# Nanobody design against a putative pterin-4-alpha-carbinolamine dehydratase

The target was a putative pterin-4-alpha-carbinolamine dehydratase from Pseudomonadota, possibly a single domain of the protein. The site was a mostly helical surface, with alanines and larger nonpolar residues set among charged and polar ones. The binder was a 121-residue nanobody, numbered here sequentially rather than by an antibody scheme.

Target sequence: MISKLTASERQAALAALPLWAEIPDRDAIHRSLRFKDFNAAFAFMTRVALMAEKMDHHPEWSNVYNRVDITLSTHDAGGLSERDLALAQFIDAAAPE

Starting nanobody: EVQLVESGGGLVQAGGSLRLSCAASGRTSSLLTMGWFRQAPGKERTFVARIWVKIGIAYYADSVKGRFTISRDNAKNTVYLQMNSLKPEDTAIYYCAAEDIRYLNGEPAYWGQGTQVTVSS

Modelled complex:
């Protein structure tokens, strides 16, 4: 059973994940990424998809050409959880410099 | 890859305190969490505490909340478990464990060799 982050935990997480932003009116975080071209964006999404499947935790995301928009939240928890923290850090490590 | 070395175990009377240390070495930049599990004689290994090394959020098993505190020193790649108000049921081998960003399957990727904690009544 996965629990939603407390308010103080959420604040600590956001401070440590500066590339991610809160979504208004939702307990979720968002990051927009831009790549050189579609091949780079798709390769990145493929890497994230493989990890997401291993974690059994999947992002809400979209891709238009070289842009990838990613939203993280945990439905079972009703908001952000530790699963989102792990996936956000993986995404940050997988993103190009 | 990553090696974890525990220290600080020993014999202590009920009501006493001990501080365990776990030093990580190797490719530590990929670590997400570090923490502690324990295994009493004849029992399964159980979760005690963990901390998100970059974020600083800590989690505890119900049986140790309020008595144990996990903390980190990122400059030394070390986590500490301050154990206060120790009880005989805290007697166990305490294992350091760590999750790695590359192995996000809900299980620690690395384990230490363990340190014995014995609490006498």
């Amino acid at each position: 059973m996965i629990s939603k982050l407390t308010a103080s935990e959420r604040q600590a997480a956001l401070a440590a994940l500066p590339l991610w932003a809160e979504i208004p009116d939702r307990d979720a975080i968002h990051r927009s990424l831009r790549f050189k071209d579609f091949n780079a964006a798709f390769a990145f999404m493929t890497r994230v998809a493989l990890m997401a499947e291993k974690m059994d935790h999947h992002p809400e995301w979209s891709n238009v050409y070289n842009r990838v928009d990613i939203t993280l939240s945990t439905h079972d928890a009703g908001g952000l959880s530790e699963r989102d923290l792990a996936l956000a850090q993986f995404i940050d490590a997988a993103a190009p410099e | 890859e990553v090696q974890l070395v525990e220290s600080g175990g020993g014999l202590v009377q009920a009501g006493g305190s001990l501080r365990l240390s776990c030093a990580a070495s190797g490719r530590t930049s990929s670590l997400l969490t570090m923490g502690w599990f324990r295994q009493a004689p004849g029992k399964e290994r159980t979760f005690v505490a963990r901390i998100w090394v970059k974020i600083g959020i800590a989690y505890y098993a119900d049986s140790v909340k309020g008595r144990f505190t996990i903390s980190r020193d990122n400059a030394k790649n070390t986590v500490y478990l301050q154990m206060n108000s120790l009880k005989p049921e805290d007697t166990a081998i305490y294992y350091c464990a760590a999750e790695d960003i590359r192995y996000l399957n809900g299980e620690p990727a690395y384990w230490g060799q363990g340190t014995q904690v014995t609490v006498s009544s």

All structures and binding changes described here came from computational prediction, and none was measured.

In the starting model, the nanobody's CDR2 lay against target residues Glu9, Ala12, Ala13, Ala16, Glu82, Leu85 and Ala86. CDR1 met target Gln89, while CDR3 reached Met51, Met55, Gln89 and Phe90. Each step mutated the nanobody and was compared with the baseline, the best design up to that point.

## Step 1: Leu104Phe

Leu104Phe, in CDR3, was predicted to be advantageous and entered the baseline. The leucine had rested against target Met51 and Met55. Phenylalanine kept Met55 but exchanged Met51 for Ala86, suggesting that a flat ring fitted well between the flexible methionine and the small alanine.

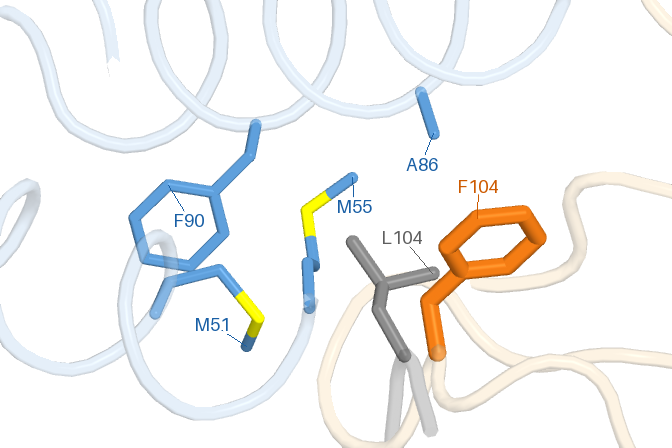
Leu104Phe with target Met51, Met55, Ala86 and Phe90, showing the old side chain in gray, the new one in orange and target residues in blue. In every panel, a dashed line is a polar contact in that particular model; the text follows the consensus of the predictions, so the two can differ.

## Step 2: Tyr59Asn and Ile101Trp

Computed binding fell sharply with Tyr59Asn in CDR2 and Ile101Trp in CDR3. Tyr59 had lain against target Glu9 and Glu82, and Ile101 against Gln89 and Phe90. The variant could not be placed reliably, and either the lost ring at 59 or the added bulk at 101 could have been responsible.

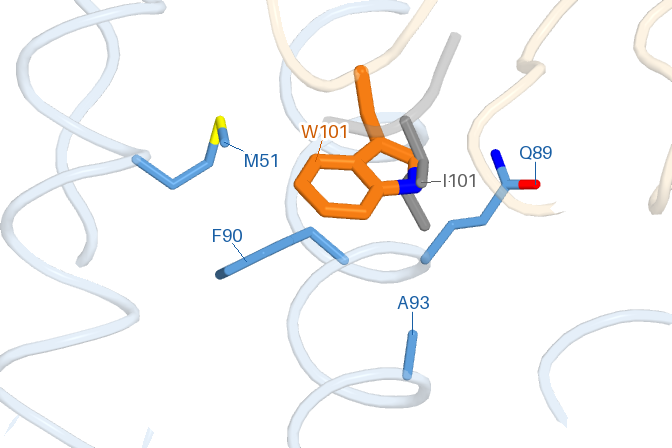
Ile101Trp with target Met51, Gln89, Phe90 and Ala93.

## Step 3: Arg50Gly and Ile57Leu

The CDR2 pair Arg50Gly and Ile57Leu was strongly disfavored by the calculation. Arg50 had formed a salt bridge with target Glu82, and Ile57 had touched Glu9. No dependable binding geometry emerged. Glycine cannot supply that salt bridge, a plausible cause, although the altered branching at 57 may also have mattered.

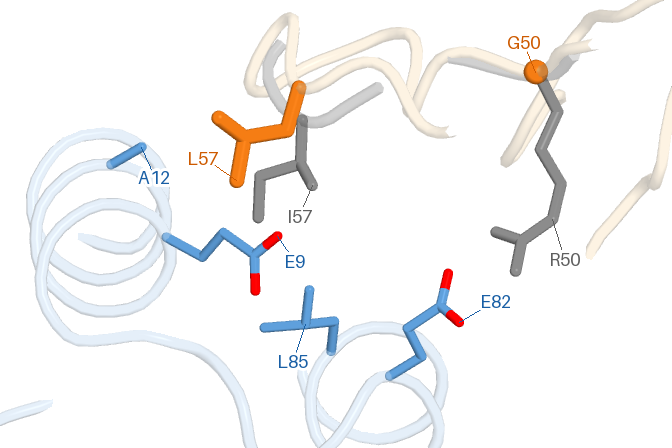
Arg50Gly and Ile57Leu, laid onto the earlier design's pose, with target Glu9, Ala12, Glu82 and Leu85.

## Step 4: Tyr59Trp

Tyr59Trp alone was predicted to be severely damaging. Tyrosine had fitted against target Glu9 and Glu82, whereas the tryptophan variant had no convincing placement. Aromatic character was evidently not enough, perhaps because the site depended on tyrosine's dimensions or its hydroxyl.

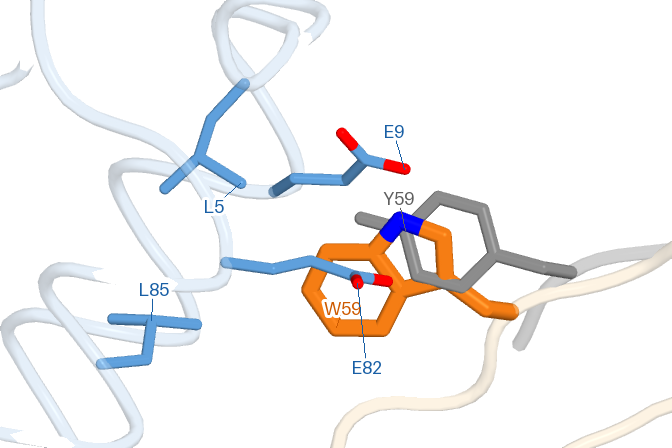
Tyr59Trp with target Leu5, Glu9, Glu82 and Leu85.

## Step 5: Ile101Gln

With Ile101Gln, computed binding went down steeply. The isoleucine's contacts with target Gln89 and Phe90 gave way to an uncertain complex. An amide is costly to bury without hydrogen-bond partners, so the surface beside Phe90 probably called for a nonpolar side chain.

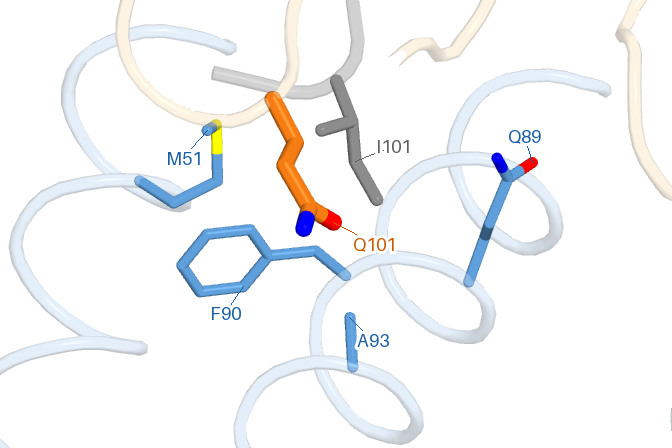
Ile101Gln with target Met51, Gln89, Phe90 and Ala93.

## Step 6: Ile55Phe and Ile57Asn

The calculation heavily disfavored Ile55Phe with Ile57Asn, both in CDR2. Ile55 had covered target Ala12, Ala13, Ala16 and Leu85, with Ile57 nearby on Glu9. The variant's position was unresolved. A rigid ring may have crowded the alanine patch, or asparagine may have replaced isoleucine's packing poorly.

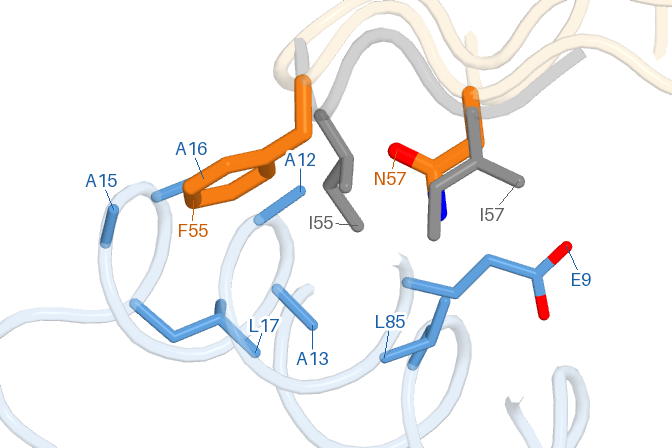
Ile55Phe and Ile57Asn, superimposed on the earlier design's pose, with target Glu9, Ala12, Ala13, Ala16 and Leu85.

## Step 7: Ile55Gln and Arg102Met

Ile55Gln in CDR2 and Arg102Met in CDR3 were predicted to be tolerated, with no real gain, so the baseline stood. Gln55 covered the same target residues as isoleucine: Ala12, Ala13, Ala16 and Leu85. Arg102 had only grazed target Met51 and Lys54, while methionine settled against Phe90. Position 55 apparently could accept a flexible polar chain, though a gain at one position might have hidden a loss at the other.

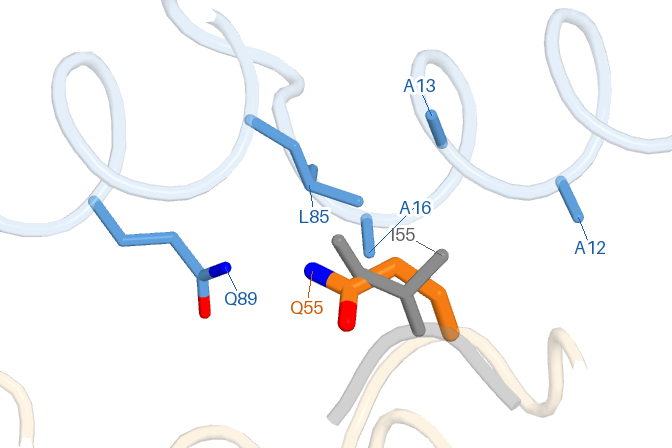
Ile55Gln with target Ala12, Ala13, Ala16, Leu85 and Gln89.

## Step 8: Trp52Tyr

Trp52Tyr, in CDR2, caused a large drop in computed binding. Tryptophan had hydrogen-bonded to target Glu82 while lying against that residue, Leu85 and Ala86. The tyrosine variant yielded no trustworthy complex. Its smaller ring and differently placed donor probably could not perform both jobs at once.

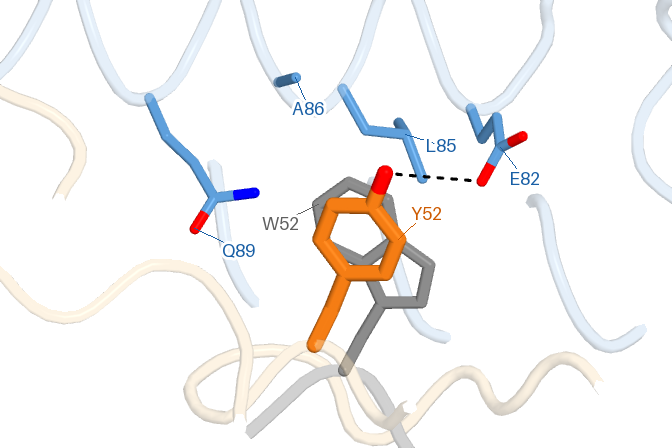
Trp52Tyr with target Glu82, Leu85, Ala86 and Gln89.

## Step 9: Trp52Ile and Phe104Pro

Together, Trp52Ile and Phe104Pro were predicted to be highly damaging. They removed the indole beside target Glu82, Leu85 and Ala86 and the ring on Met55 and Ala86, leaving the binding mode undefined. Isoleucine has no side-chain hydrogen-bond donor, and proline may have distorted CDR3, but their effects could not be separated.

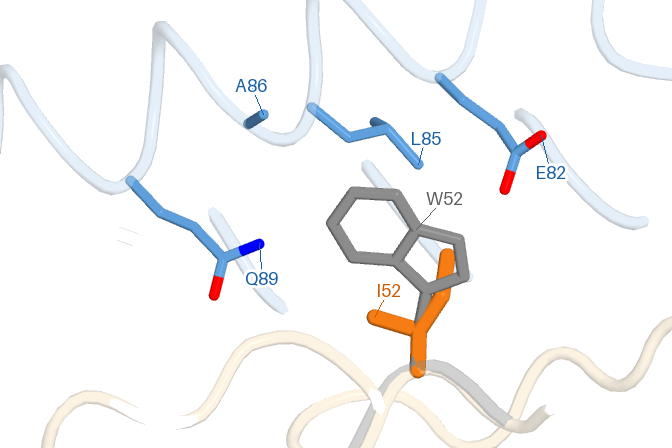
Trp52Ile, overlaid on the earlier design's pose, with target Glu82, Leu85, Ala86 and Gln89.

## Step 10: Ile101Phe and Phe104Tyr

Computed binding went up with Ile101Phe and Phe104Tyr, and both were carried forward. Phe101 kept isoleucine's contacts with target Gln89 and Phe90 and extended to Ala93. Tyr104 sat on Met55 and Ala86, as phenylalanine had. Wider nonpolar coverage at 101 was a reasonable explanation, but neither mutation was tested alone.

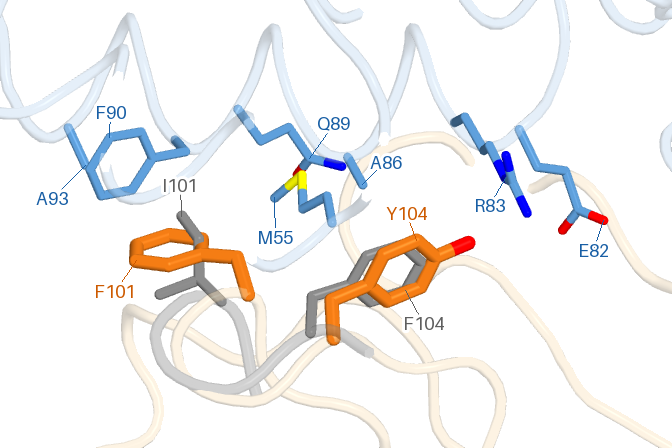
Ile101Phe and Phe104Tyr with target Met55, Arg83, Ala86, Gln89, Phe90 and Ala93.

## Step 11: Lys54Gly

Lys54Gly, in the nanobody's CDR2, was strongly disfavored by the calculation. The lysine had merely brushed target Ala16, Leu17, Gln89 and Asp92, yet the glycine variant could not be positioned with confidence. Such light contacts did not explain the loss. Glycine may have loosened the loop, or the charge near Asp92 may have been useful.

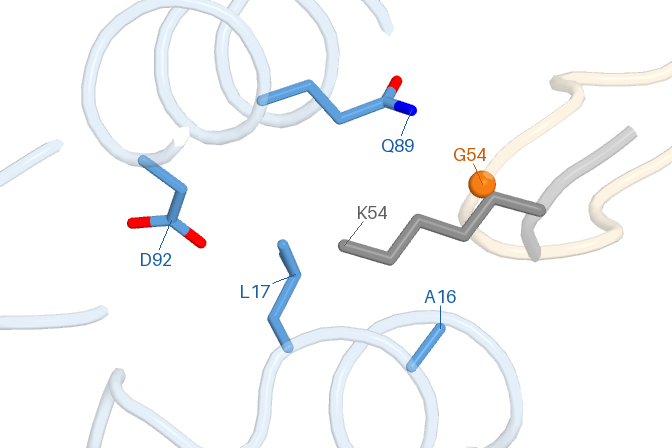
Nanobody Lys54Gly with target Ala16, Leu17, Gln89 and Asp92.

## Step 12: Arg50Lys and Arg102His

The calculation favored Arg50Lys with Arg102His, and this variant became the baseline. Lys50 preserved the salt bridge to target Glu82. His102 retained a backbone hydrogen bond to target Lys54 that Arg102 had acquired by this stage. The unchanged contacts left the gain unexplained, although a mostly neutral histidine might have eased repulsion near that lysine.

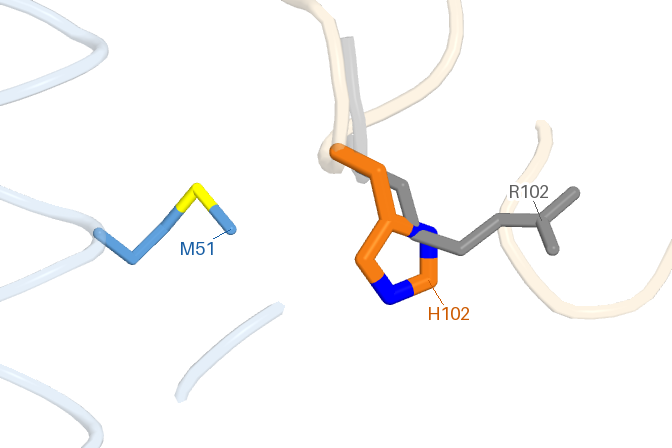
Arg102His with target Met51.

## Step 13: Lys50Arg and Tyr59Phe

Restoring arginine through Lys50Arg while adding Tyr59Phe sent computed binding far down. The salt bridge to target Glu82 survived, and Phe59 added Leu5 to its contacts with Glu9 and Glu82. Elsewhere, target Ala12 passed from Ile55 to Ile57, Phe101 left target Gln89, and His102 lost its backbone hydrogen bond to target Lys54.

The interface therefore seemed to have shifted. Because Arg50 had served in earlier baselines, the missing tyrosine hydroxyl was the likelier cause, though it was not isolated.

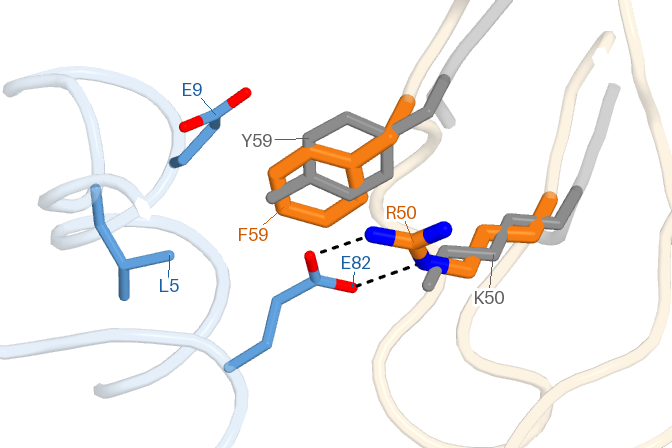
Lys50Arg and Tyr59Phe with target Leu5, Glu9 and Glu82.

## Step 14: Leu32Thr

Leu32Thr, in CDR1, was predicted to be very damaging. In the baseline, leucine rested on target Ala86 and Gln89, but threonine only skimmed Gln89. The shorter, more polar side chain probably left a gap over the helix.

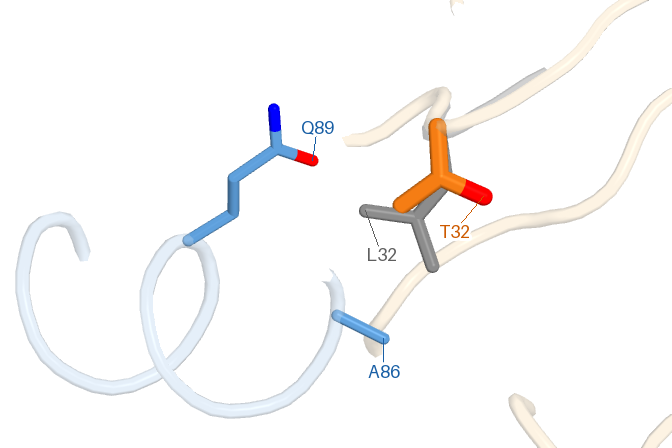
Leu32Thr with target Ala86 and Gln89.

## Step 15: Ile57Tyr

Computed binding dropped greatly with Ile57Tyr. Isoleucine had sat against target Glu9, and no reliable arrangement was found with tyrosine. The ring may have been too large for this spot. Since the variants carrying leucine or asparagine also fared poorly, isoleucine's particular shape may have mattered.

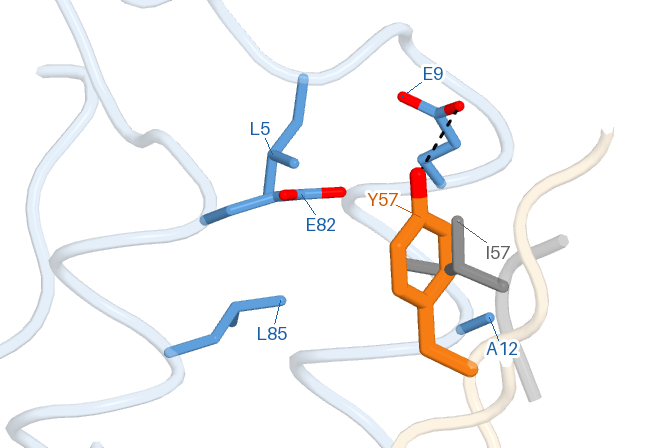
Ile57Tyr with target Leu5, Glu9, Ala12, Glu82 and Leu85.

## Step 16: Lys54His and Phe101Tyr

The nanobody mutations Lys54His and Phe101Tyr were heavily disfavored by the calculation. Histidine, like lysine, made only glancing contact with target Ala16 and Gln89. Tyr101 held on to Phe90 but lost Gln89 and Ala93. The added hydroxyl may have displaced the ring, although the loss of positive charge at 54 could also have contributed.

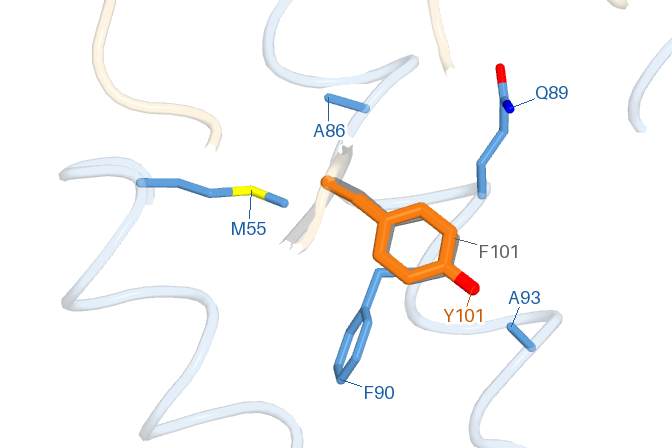
Phe101Tyr with target Met55, Ala86, Gln89, Phe90 and Ala93.

## Step 17: Leu32Arg and Lys50Leu

Severe damage was predicted for Leu32Arg with Lys50Leu. Leu32 had covered target Ala86 and Gln89, and Lys50 had paired with Glu82. The modelled complex became unreliable. Either change was a plausible cause, since one put a charge at a packing position and the other removed the glutamate's charged partner.

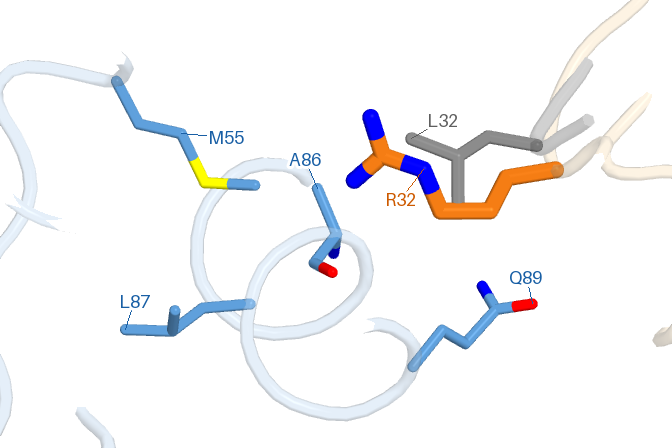
Leu32Arg, laid onto the earlier design's pose, with target Met55, Ala86, Leu87 and Gln89.

## Step 18: Leu32Tyr and Tyr59Lys

Leu32Tyr and Tyr59Lys lowered computed binding by a wide margin. Leucine's fit on target Ala86 and Gln89 and tyrosine's on Glu9 and Glu82 gave way to an uncertain placement. Lysine might seem suited to the glutamates, but any attraction apparently failed to offset the lost ring, the extra bulk at 32, or both.

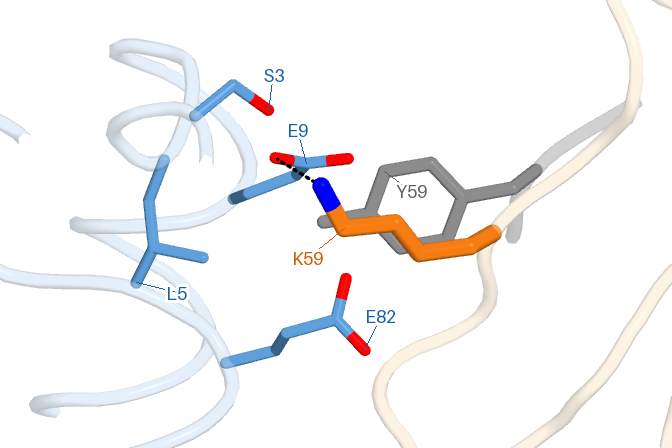
Tyr59Lys with target Ser3, Leu5, Glu9 and Glu82.

## Step 19: Ile55Val and Tyr104His

The calculation strongly disfavored Ile55Val with Tyr104His. Valine still covered target Ala12, Ala13 and Ala16 but no longer reached Leu85. Tyr104 had by now been touching target Met55, Arg83 and Ala86, whereas histidine lay against Lys54 and Met55. Phe101 also lost Gln89. Both smaller side chains thus withdrew from the helix bearing Leu85 and Ala86, and either could have caused the decline.

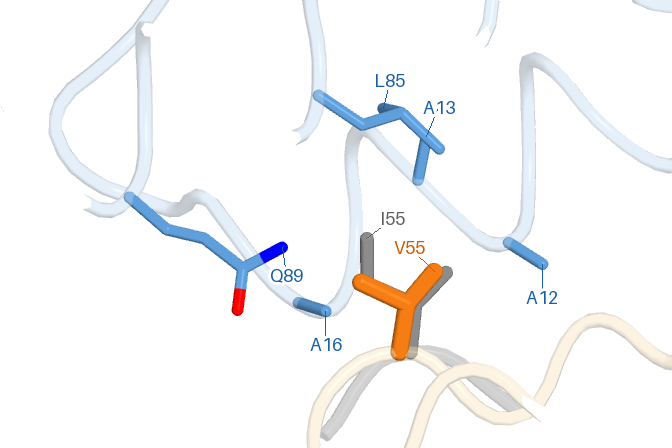
Ile55Val with target Ala12, Ala13, Ala16, Leu85 and Gln89.

## The resulting design

The best design was the baseline from step 12, carrying Arg50Lys, Ile101Phe, Arg102His and Leu104Tyr relative to the start. Its predicted binding was far better than that of the starting nanobody, and its interface was modelled with confidence.

Final nanobody: EVQLVESGGGLVQAGGSLRLSCAASGRTSSLLTMGWFRQAPGKERTFVAKIWVKIGIAYYADSVKGRFTISRDNAKNTVYLQMNSLKPEDTAIYYCAAEDFHYYNGEPAYWGQGTQVTVSS

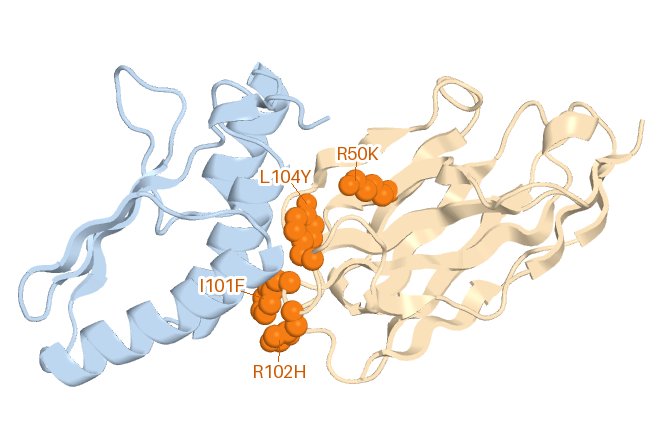
The whole final complex, with the target in pale blue, the nanobody in pale orange and the side chains that differ from the start as orange spheres.

## What this target wants from a binder

The predictions favored close coverage of the target helix running from Glu82 to Ala93. Around Glu82, they favored a positive charge at binder position 50 (lysine in the best design), Trp52 for hydrogen bonding and packing, and Tyr59 spanning Glu82 and Glu9. Binder Ile57 suited target Glu9, and Leu32 suited Ala86 and Gln89. At binder position 55, the better variants had isoleucine or glutamine, both long enough to reach from the alanine patch to Leu85.

In CDR3, the calculation favored phenylalanine at 101, against target Gln89, Phe90 and Ala93, and phenylalanine or tyrosine at 104, over Met55 and Ala86. Position 102 appeared more permissive, and its hydrogen bond to target Lys54 came from the backbone.

The predictions argued against replacing binder Trp52 or Tyr59, even with other aromatics, and against threonine at 32, tyrosine at 57 or glutamine at 101. Removing the charge at 50 and placing tryptophan or tyrosine at 101 were disfavored too, though only in paired mutations. They also favored keeping the binder's own Lys54, despite its light contacts.